A tryptophan on a short helical stretch, with a phenylalanine beside it, marks the binding site on this target, the very short patch repair endonuclease from Cytophagales (possibly one domain of it). The starting design is a helical minibinder of 83 residues.

Target: MADVHKPVTRSYNMSRIKGKDTKPEMLVRKFLFSEGFRYRLHDKKLPGKPDLVFPKYKTVVFIHGCFWHGHEGCKYFVVPKTRTEWWVDKINKNKQRDLANIDLLFKEGWKVIIVWECELKPEKRERTLQSLVRKLTK

Starting binder: SLIEEAKKYVEKAKGKSPPTQAYAYLYAIAILLEDNSPENRKLREKYLKQLKEVIKKVKDKDLREQQENDLEELERMIEEANQ

A model of the two together, with the target as the first chain:
Amino acid sequence: MADVHKPVTRSYNMSRIKGKDTKPEMLVRKFLFSEGFRYRLHDKKLPGKPDLVFPKYKTVVFIHGCFWHGHEGCKYFVVPKTRTEWWVDKINKNKQRDLANIDLLFKEGWKVIIVWECELKPEKRERTLQSLVRKLTK
Amino acid sequence: SLIEEAKKYVEKAKGKSPPTQAYAYLYAIAILLEDNSPENRKLREKYLKQLKEVIKKVKDKDLREQQENDLEELERMIEEANQ
């Protein structure tokens, strides 16, 4: 059966996002599925194994943990005070790998969207999800 | 050794708040991933168990959920190291 996403609208009721579905990946997957999007999960053939892959829009989505991917200025990214230089190097290596994967995806013609986990906390969630729909469909 | 370094994180956090202890276990496990020896794996498994218990004691819901997400990503790293 062919899947057709809903038109880009503001009609989605955020109250559908409830309790157990607050895990970042599941929250985004359920929201986009309810909006009519269809996607592949964790395609191992693509650089960085994006969390969601949308062939229809030639777009991939990464959902980044703020600590492990070094989200600057975020209260959930705190560099450990013990062995700080080692940790800075560790996080920088992760960030360099992220940039290299994004570059490879761009060279293959993919649009890349990054969603940080902190952007999915309740106070920011609705804005973030609506922005994601707009980025996917433009 | 990596074991001695990992234990320092945990020892330094002894008596601290639950979220501080949770970060200490997370950091200790991360250090032990630099070498996937049987001894390092055994200590990682012990610390992983303790991390999961300490996170349950984190009262701030947003912080607890974030530490749970950081743990889940760490678990994926452990799984990859074991392959």
């Amino acid at each position: 059966m062919a899947d057709v996403h809903k038109p880009v609208t503001r009609s989605y009721n955020m109250s559908r996002i409830k309790g157990k579905d607050t895990k970042p990946e599941m929250l985004v997957r359920k929201f986009l599925f309810s909006e009519g999007f269809r996607y592949r999960l964790h395609d191992k053939k693509l650089p960085g194994k994006p969390d969601l892959v949308f062939p229809k829009y030639k777009t991939v989505v990464f959902i980044h943990g703020c600590f492990w991917h070094g989200h600057e200025g975020c209260k959930y990214f705190v560099v450990p005070k013990t062995r700080t230089e080692w940790w800075v190097d560790k996080i920088n290596k992760n960030k360099q790998r992220d940039l290299a994967n994004i570059d490879l995806l761009f060279k293959e013609g993919w649009k890349v969207i990054i969603v940080w986990e902190c952007e999915l906390k309740p106070e920011k969630r609705e804005r973030t999800l609506q922005s994601l729909v707009r980025k996917l469909t433009k | 050794s990596l074991i001695e370094e990992a234990k320092k994180y945990v020892e330094k956090a002894k008596g601290k708040s639950p979220p501080t202890q949770a970060y200490a276990y997370l950091y200790a496990i991360a250090i032990l991933l630099e070498d996937n020896s049987p001894e390092n794996r055994k200590l990682r498994e012990k610390y992983l168990k303790q991390l999961k218990e300490v996170i349950k004691k984190v009262k701030d819901k947003d912080l607890r959920e974030q530490q749970e997400n950081d743990l889940e990503e760490l678990e994926r790293m452990i799984e990859e190291a074991n392959q």

Every structure and outcome here comes from modelling, and none has been checked in the laboratory. Each step makes replacements in the best binder so far, the parent, and is compared with it.

## Step 1: Ala30 and Glu65

What happens if Ala30, resting on target Trp87, changes to Glu, and Glu65, grazing target Thr22 and Lys121, changes to Asn?

Prediction: The result is a much poorer predicted binder. Glu30 leaves Trp87 for target Trp68 and a salt bridge with target Lys90. A charge may be costly among tryptophans, though Asn65 could also contribute.

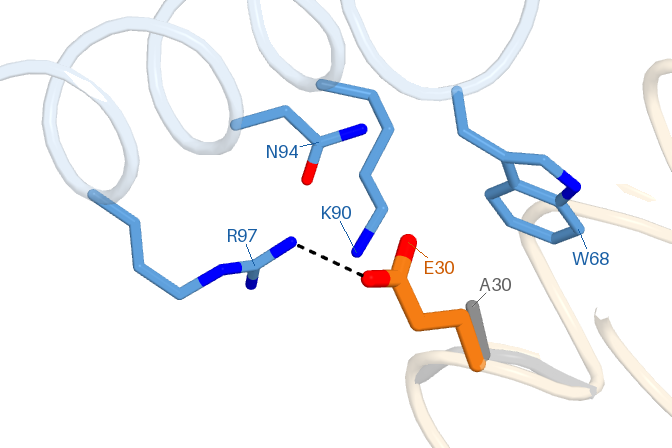
Ala30 to Glu near target Trp68 and Lys90, with the old binder overlaid on the new pose (old side chain gray, new orange, target residues blue). Only one of the repeated predictions is pictured each time, with dashes for its possible hydrogen bonds; the discussion ignores those that don't recur across predictions.

## Step 2: Leu26, Tyr27 and Asn69

In the second helix, Leu26 touches target Phe67 and Trp68, and Tyr27 meets target Phe67, Pro80 and Trp87. In the fourth, Asn69 touches target Pro24 and Glu117. What follows from Leu26 to Phe, Tyr27 to Leu and Asn69 to Ser?

Prediction: This is a far poorer predicted binder, with no reliable pose from which to read a cause.

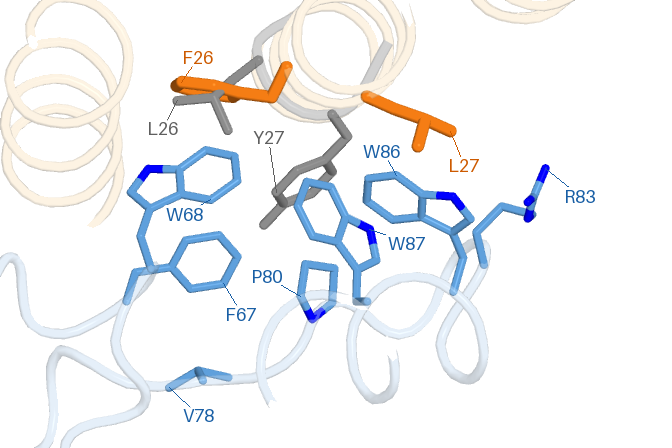
Tyr27 to Leu and Leu26 to Phe near target Phe67, Trp68 and Trp87.

## Step 3: Leu26 and Glu72

How does the design take Leu26 to Tyr, beside target Phe67 and Trp68, with Glu72 to Gln, at a salt bridge to target Lys23?

Prediction: It becomes a much poorer predicted binder, and its placement is uncertain. Both aromatics tried at position 26 may be too bulky, but neither comes alone.

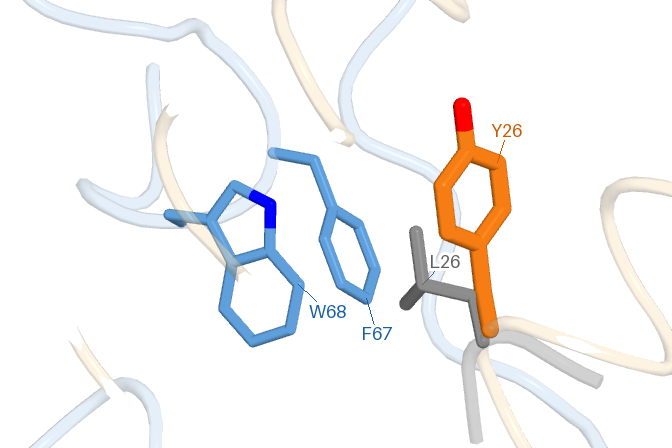
Leu26 to Tyr near target Phe67 and Trp68.

## Step 4: Glu5, Asn69 and Met77

Glu5 lies against target Arg83, Asn69 against target Pro24 and Glu117, and Met77 against target Trp68. What comes of Glu5 to Asp, Asn69 to Tyr and Met77 to Arg?

Prediction: A far poorer predicted binder results. Without a dependable complex, the cause stays open.

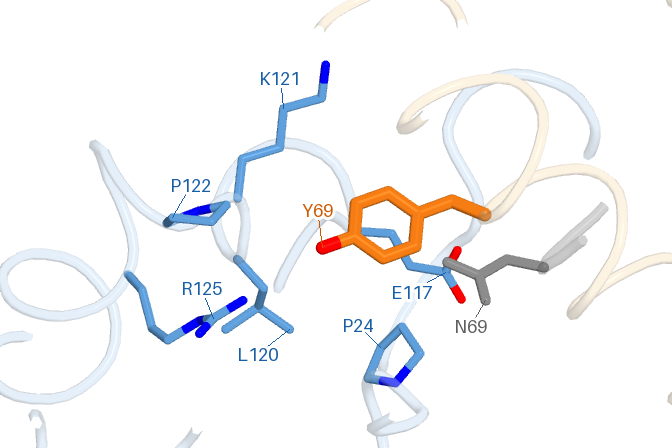
Asn69 to Tyr near target Pro24, Glu117 and Lys121.

## Step 5: Lys8 and Asp70

Lys8 has no lasting target contact. Asp70 hydrogen-bonds through its backbone to target Trp68 and sits near target Glu117. What do Lys8 to Glu and Asp70 to Thr do?

Prediction: They give a better predicted binder, which becomes the parent. Thr70 keeps the hydrogen bond and packs against target Phe67 and Trp68, while Glu8 makes no steady contact. Removing a negative charge near Glu117 probably helps.

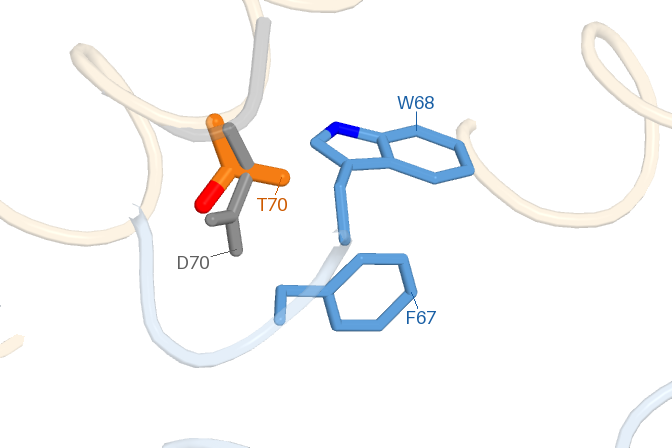
Asp70 to Thr beside target Phe67 and Trp68.

## Step 6: Leu74 and Met77

Both residues cover target Trp68. How do Leu74 to Ile and Met77 to Glu fare?

Prediction: The variant is a poorer predicted binder. Both still touch Trp68, and Glu77 adds a hydrogen bond to it and salt bridges with target Lys90 and Arg97. The pose shifts, however, and these polar contacts may not repay the disturbed packing.

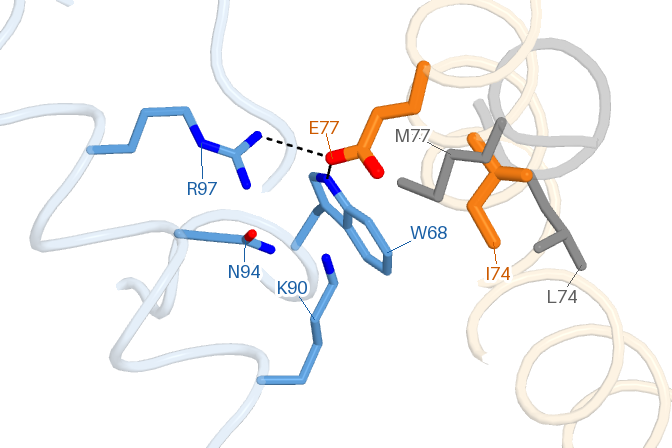
Met77 to Glu and Leu74 to Ile near target Trp68, Lys90 and Arg97.

## Step 7: Leu26 and Glu65

Leu26 now only brushes target Trp68, and Glu65 skims target Thr22, Glu117 and Lys121. What about Leu26 to Ile with Glu65 to Asn?

Prediction: The pair makes a poorer predicted binder. Ile26 packs against Trp68 and Asn65 stays peripheral, but binder Tyr23 loses target Phe67 and Val78, which may outweigh the gain.

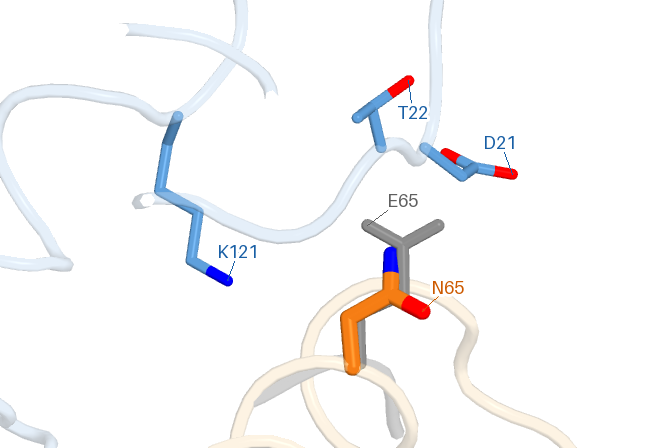
Glu65 to Asn near target Asp21, Thr22 and Lys121.

## Step 8: Glu72 and Glu73

Glu72 pairs with target Lys23, while Glu73 lies on target Trp68, near the like charge of target Glu117. What is the effect of Glu72 to Asn and Glu73 to Lys?

Prediction: The design is a much poorer predicted binder. A lysine near Glu117 looks sensible, but no trustworthy pose emerges to explain the result.

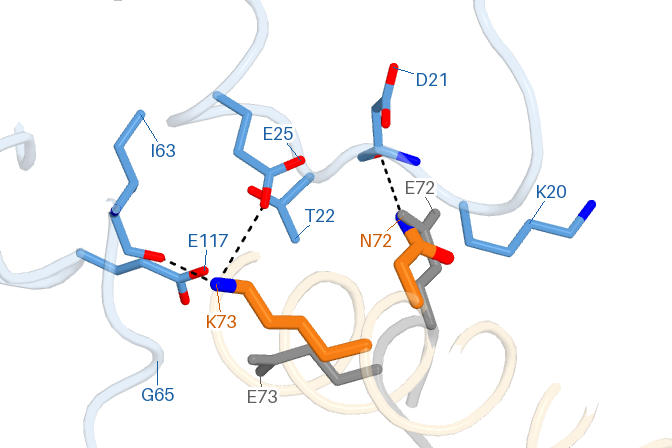
Glu73 to Lys and Glu72 to Asn near target Thr22, Glu25 and Glu117.

## Step 9: Ile31 and Glu72

Ile31 rests on target Trp86, and Glu72 still pairs with target Lys23. Where do Ile31 to Leu and Glu72 to Met lead?

Prediction: They lead to a better predicted binder, the new parent. Leu31 keeps Trp86, Met72 packs against target Thr22, and binder Glu65 takes over the Lys23 salt bridge. The design thus seems to gain packing without sacrificing a charge pair.

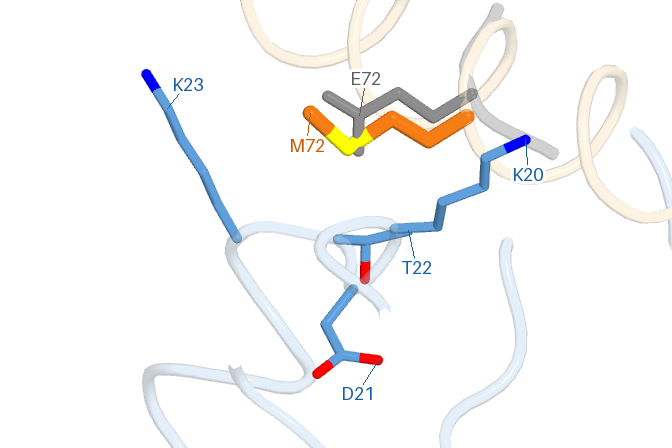
Glu72 to Met near target Thr22 and Lys23.

## Step 10: Asp62 and Glu75

Asp62 grazes target Tyr76 and Lys121, and Glu75 grazes target Lys20. How do Asp62 to His and Glu75 to Ile compare?

Prediction: This one is a poorer predicted binder. Neither new residue holds a target contact, and the pose moves. The acids may have offered loose attraction to the lysines.

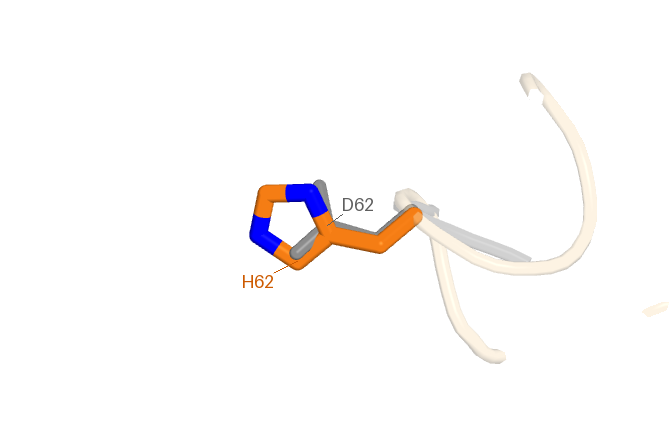
Asp62 to His, with the old binder overlaid on the new pose and no target residue close enough to draw.

## Step 11: Leu31 and Met77

Leu31 lies on target Trp86 and Met77 on target Trp68. What if Leu31 changes to Ala and Met77 to Ala?

Prediction: A poorer predicted binder comes out. Ala31 still touches Trp86, but Ala77 hardly reaches Trp68. Less nonpolar cover for the rings is the likely cost.

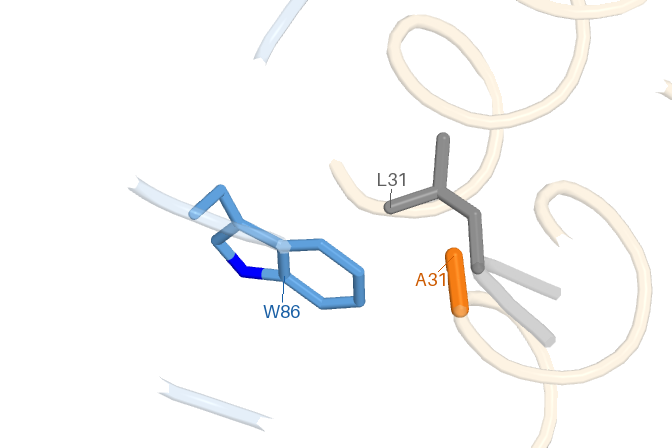
Leu31 to Ala beside target Trp86.

## Step 12: Glu5, Tyr27 and Asp62

Glu5 forms a salt bridge with target Arg83. Tyr27 touches target Phe67, Pro80 and Trp87 and hydrogen-bonds to the backbone of target Val78. Asp62 skims target Tyr76 and Lys121. What do Glu5 to Val, Tyr27 to Val and Asp62 to Gln bring?

Prediction: Together they make a far poorer predicted binder. Val5 and Gln62 have no steady contacts, and Val27 retains only Trp87, probably being too short to span this patch.

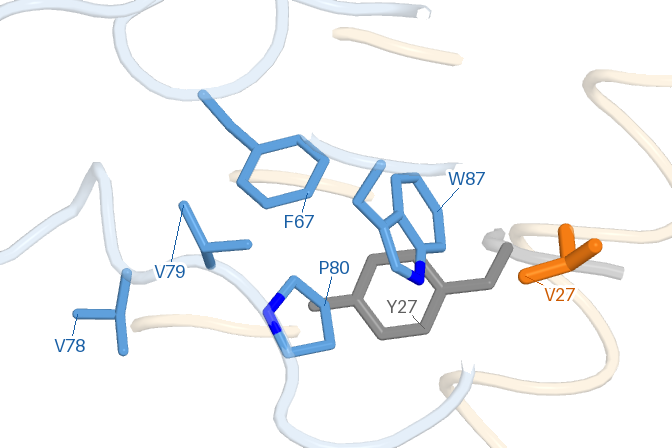
Tyr27 to Val near target Phe67, Pro80 and Trp87.

## Step 13: Tyr23 and Glu73

Tyr23 packs against target Phe67 and Val78. Glu73 touches target Trp68 and hydrogen-bonds to the backbone of target Gly65. How do Tyr23 to Met and Glu73 to Phe turn out?

Prediction: The outcome is a much poorer predicted binder, in a shifted pose. Met23 loses contact, while Phe73 settles among target Pro24, Ile63, His64, Gly65, Trp68 and Glu117. Covering polar groups with a ring that offers no ordinary hydrogen bonds may be costly.

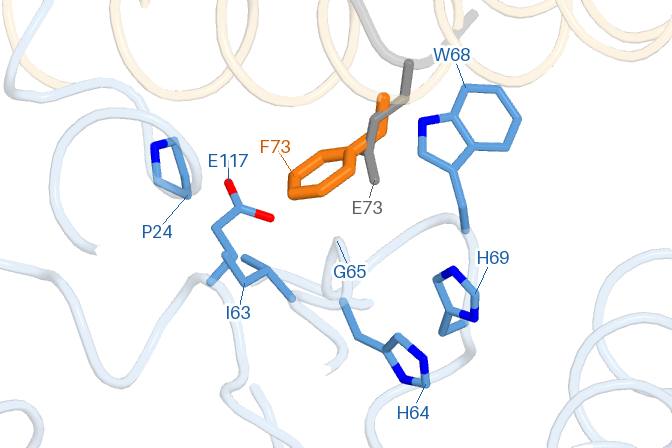
Glu73 to Phe near target Ile63, Gly65, Trp68 and Glu117.

## Step 14: Glu73 and Leu74

Both touch target Trp68, and Glu73 also bonds to target Gly65. What happens with Glu73 to Leu and Leu74 to Trp?

Prediction: The variant is a far poorer predicted binder with no convincing pose. Lost hydrogen bonding or crowding could be responsible.

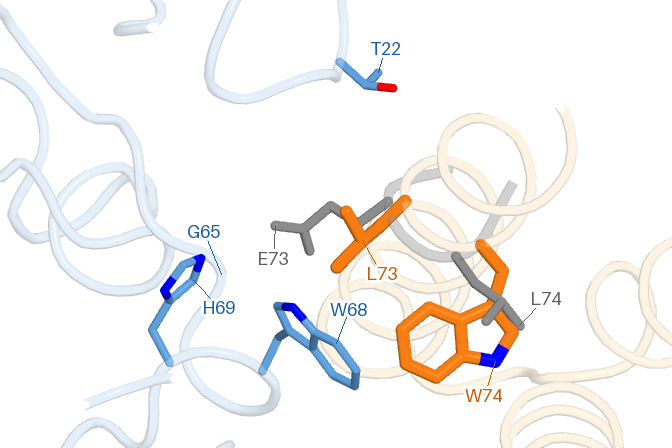
Glu73 to Leu and Leu74 to Trp near target Gly65, Trp68 and His69.

## Step 15: Ser17, Tyr27 and Met77

Ser17 sits in a loop without steady target contact, Tyr27 spans target Phe67, Pro80 and Trp87, and Met77 covers target Trp68. What follows from Ser17 to Pro, Tyr27 to Trp and Met77 to Arg?

Prediction: It is a much poorer predicted binder. Trp27 adds packing with target Val78 and Val79, and Arg77 hydrogen-bonds to target His69. Yet binder Tyr23 and Leu26 both lose Phe67, perhaps displaced by the larger ring.

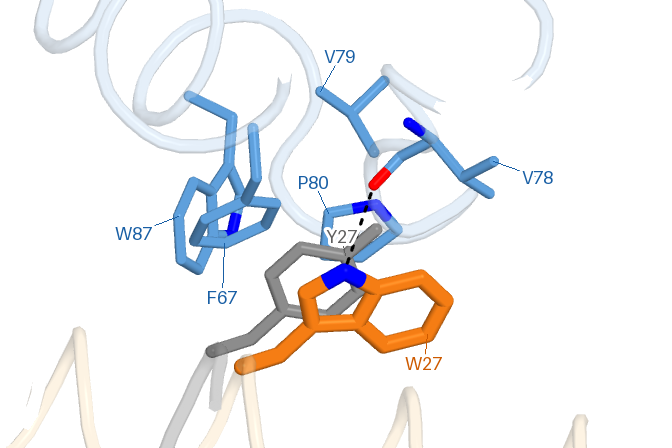
Tyr27 to Trp near target Phe67, Val78, Val79 and Trp87.

## Step 16: Glu5 and Arg76

Glu5 pairs with target Arg83. Arg76 pairs with target Asp21 and Glu25 and hydrogen-bonds to the backbone of target Lys20. What comes of Glu5 to Gly and Arg76 to Phe?

Prediction: These yield a far poorer predicted binder. Gly5 scarcely reaches Arg83 and Phe76 finds no steady partner, so the lost salt bridges are a plausible cause.

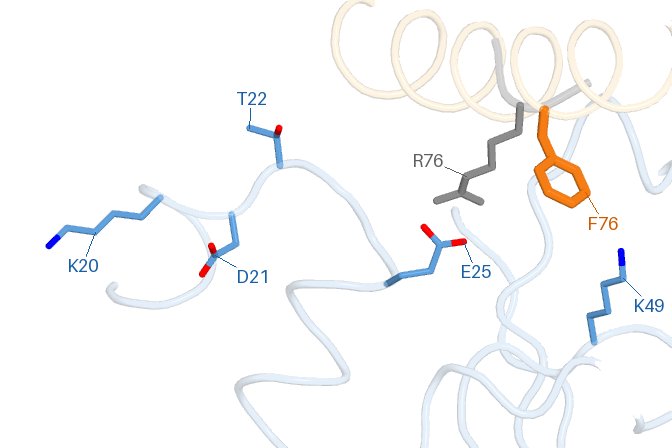
Arg76 to Phe near target Lys20, Asp21 and Glu25.

## Step 17: Thr70, Glu73 and Glu79

Thr70 touches target Phe67 and Trp68, Glu73 meets target Gly65 and Trp68, and Glu79 has no lasting target contact. What do Thr70 to Asn, Glu73 to Arg and Glu79 to Ala do?

Prediction: The result is a better predicted binder, and all three are kept. Asn70 retains Phe67 and the backbone bond to Trp68. Arg73 forms salt bridges with target Glu25 and Glu117, hydrogen-bonds to the backbone of target Ile63, and packs against Gly65 and Trp68. Its branched, charged tip may join these partners as lysine cannot, though no variant isolates it.

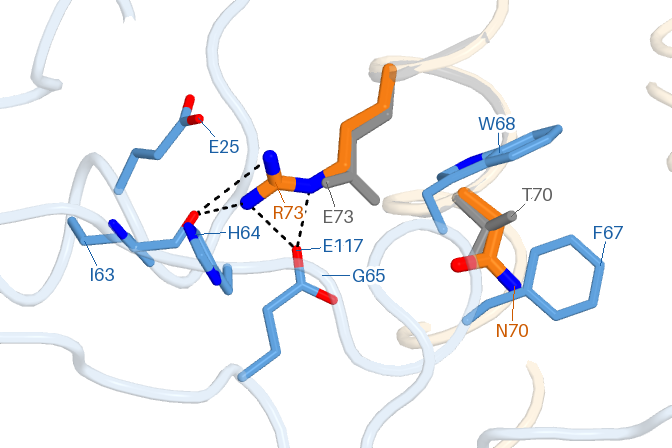
Glu73 to Arg and Thr70 to Asn near target Glu25, Ile63, Trp68 and Glu117.

## What this target wants

The best design carries the replacements of steps 5, 9 and 17. It is a far better predicted binder than the start, with a confidently modelled interface.

Final binder: SLIEEAKEYVEKAKGKSPPTQAYAYLYAIALLLEDNSPENRKLREKYLKQLKEVIKKVKDKDLREQQENNLMRLERMIAEANQ

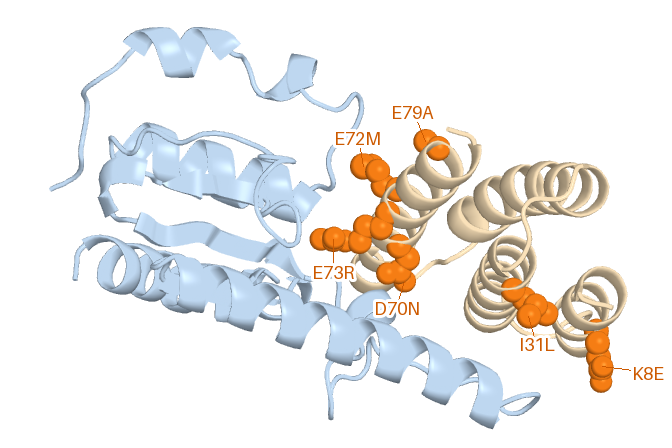
The final complex, with the target pale blue, the binder pale orange and side chains that differ from the start as orange spheres.

The predictions favor close nonpolar packing on the target's aromatic rings: binder Tyr23, Leu26 and Tyr27 on Phe67, Tyr27 and a small Ala30 on Trp87, Leu31 on Trp86, and Leu74 and Met77 on Trp68. Alongside, they favor an uncharged residue at binder position 70 and methionine at 72.

They also favor matched charges, with binder Arg73 and Arg76 facing the target's acidic Asp21, Glu25 and Glu117, and binder Glu5 and Glu8 facing target Arg83.

Because replacements come in groups, the cautions are inferences. The predictions argue against aromatics at binder position 26, resizing Tyr27, charges at 30 or 77, and hydrophobic residues at 73 or 76. New contacts often fail to help when the binder's packing on target Phe67 loosens.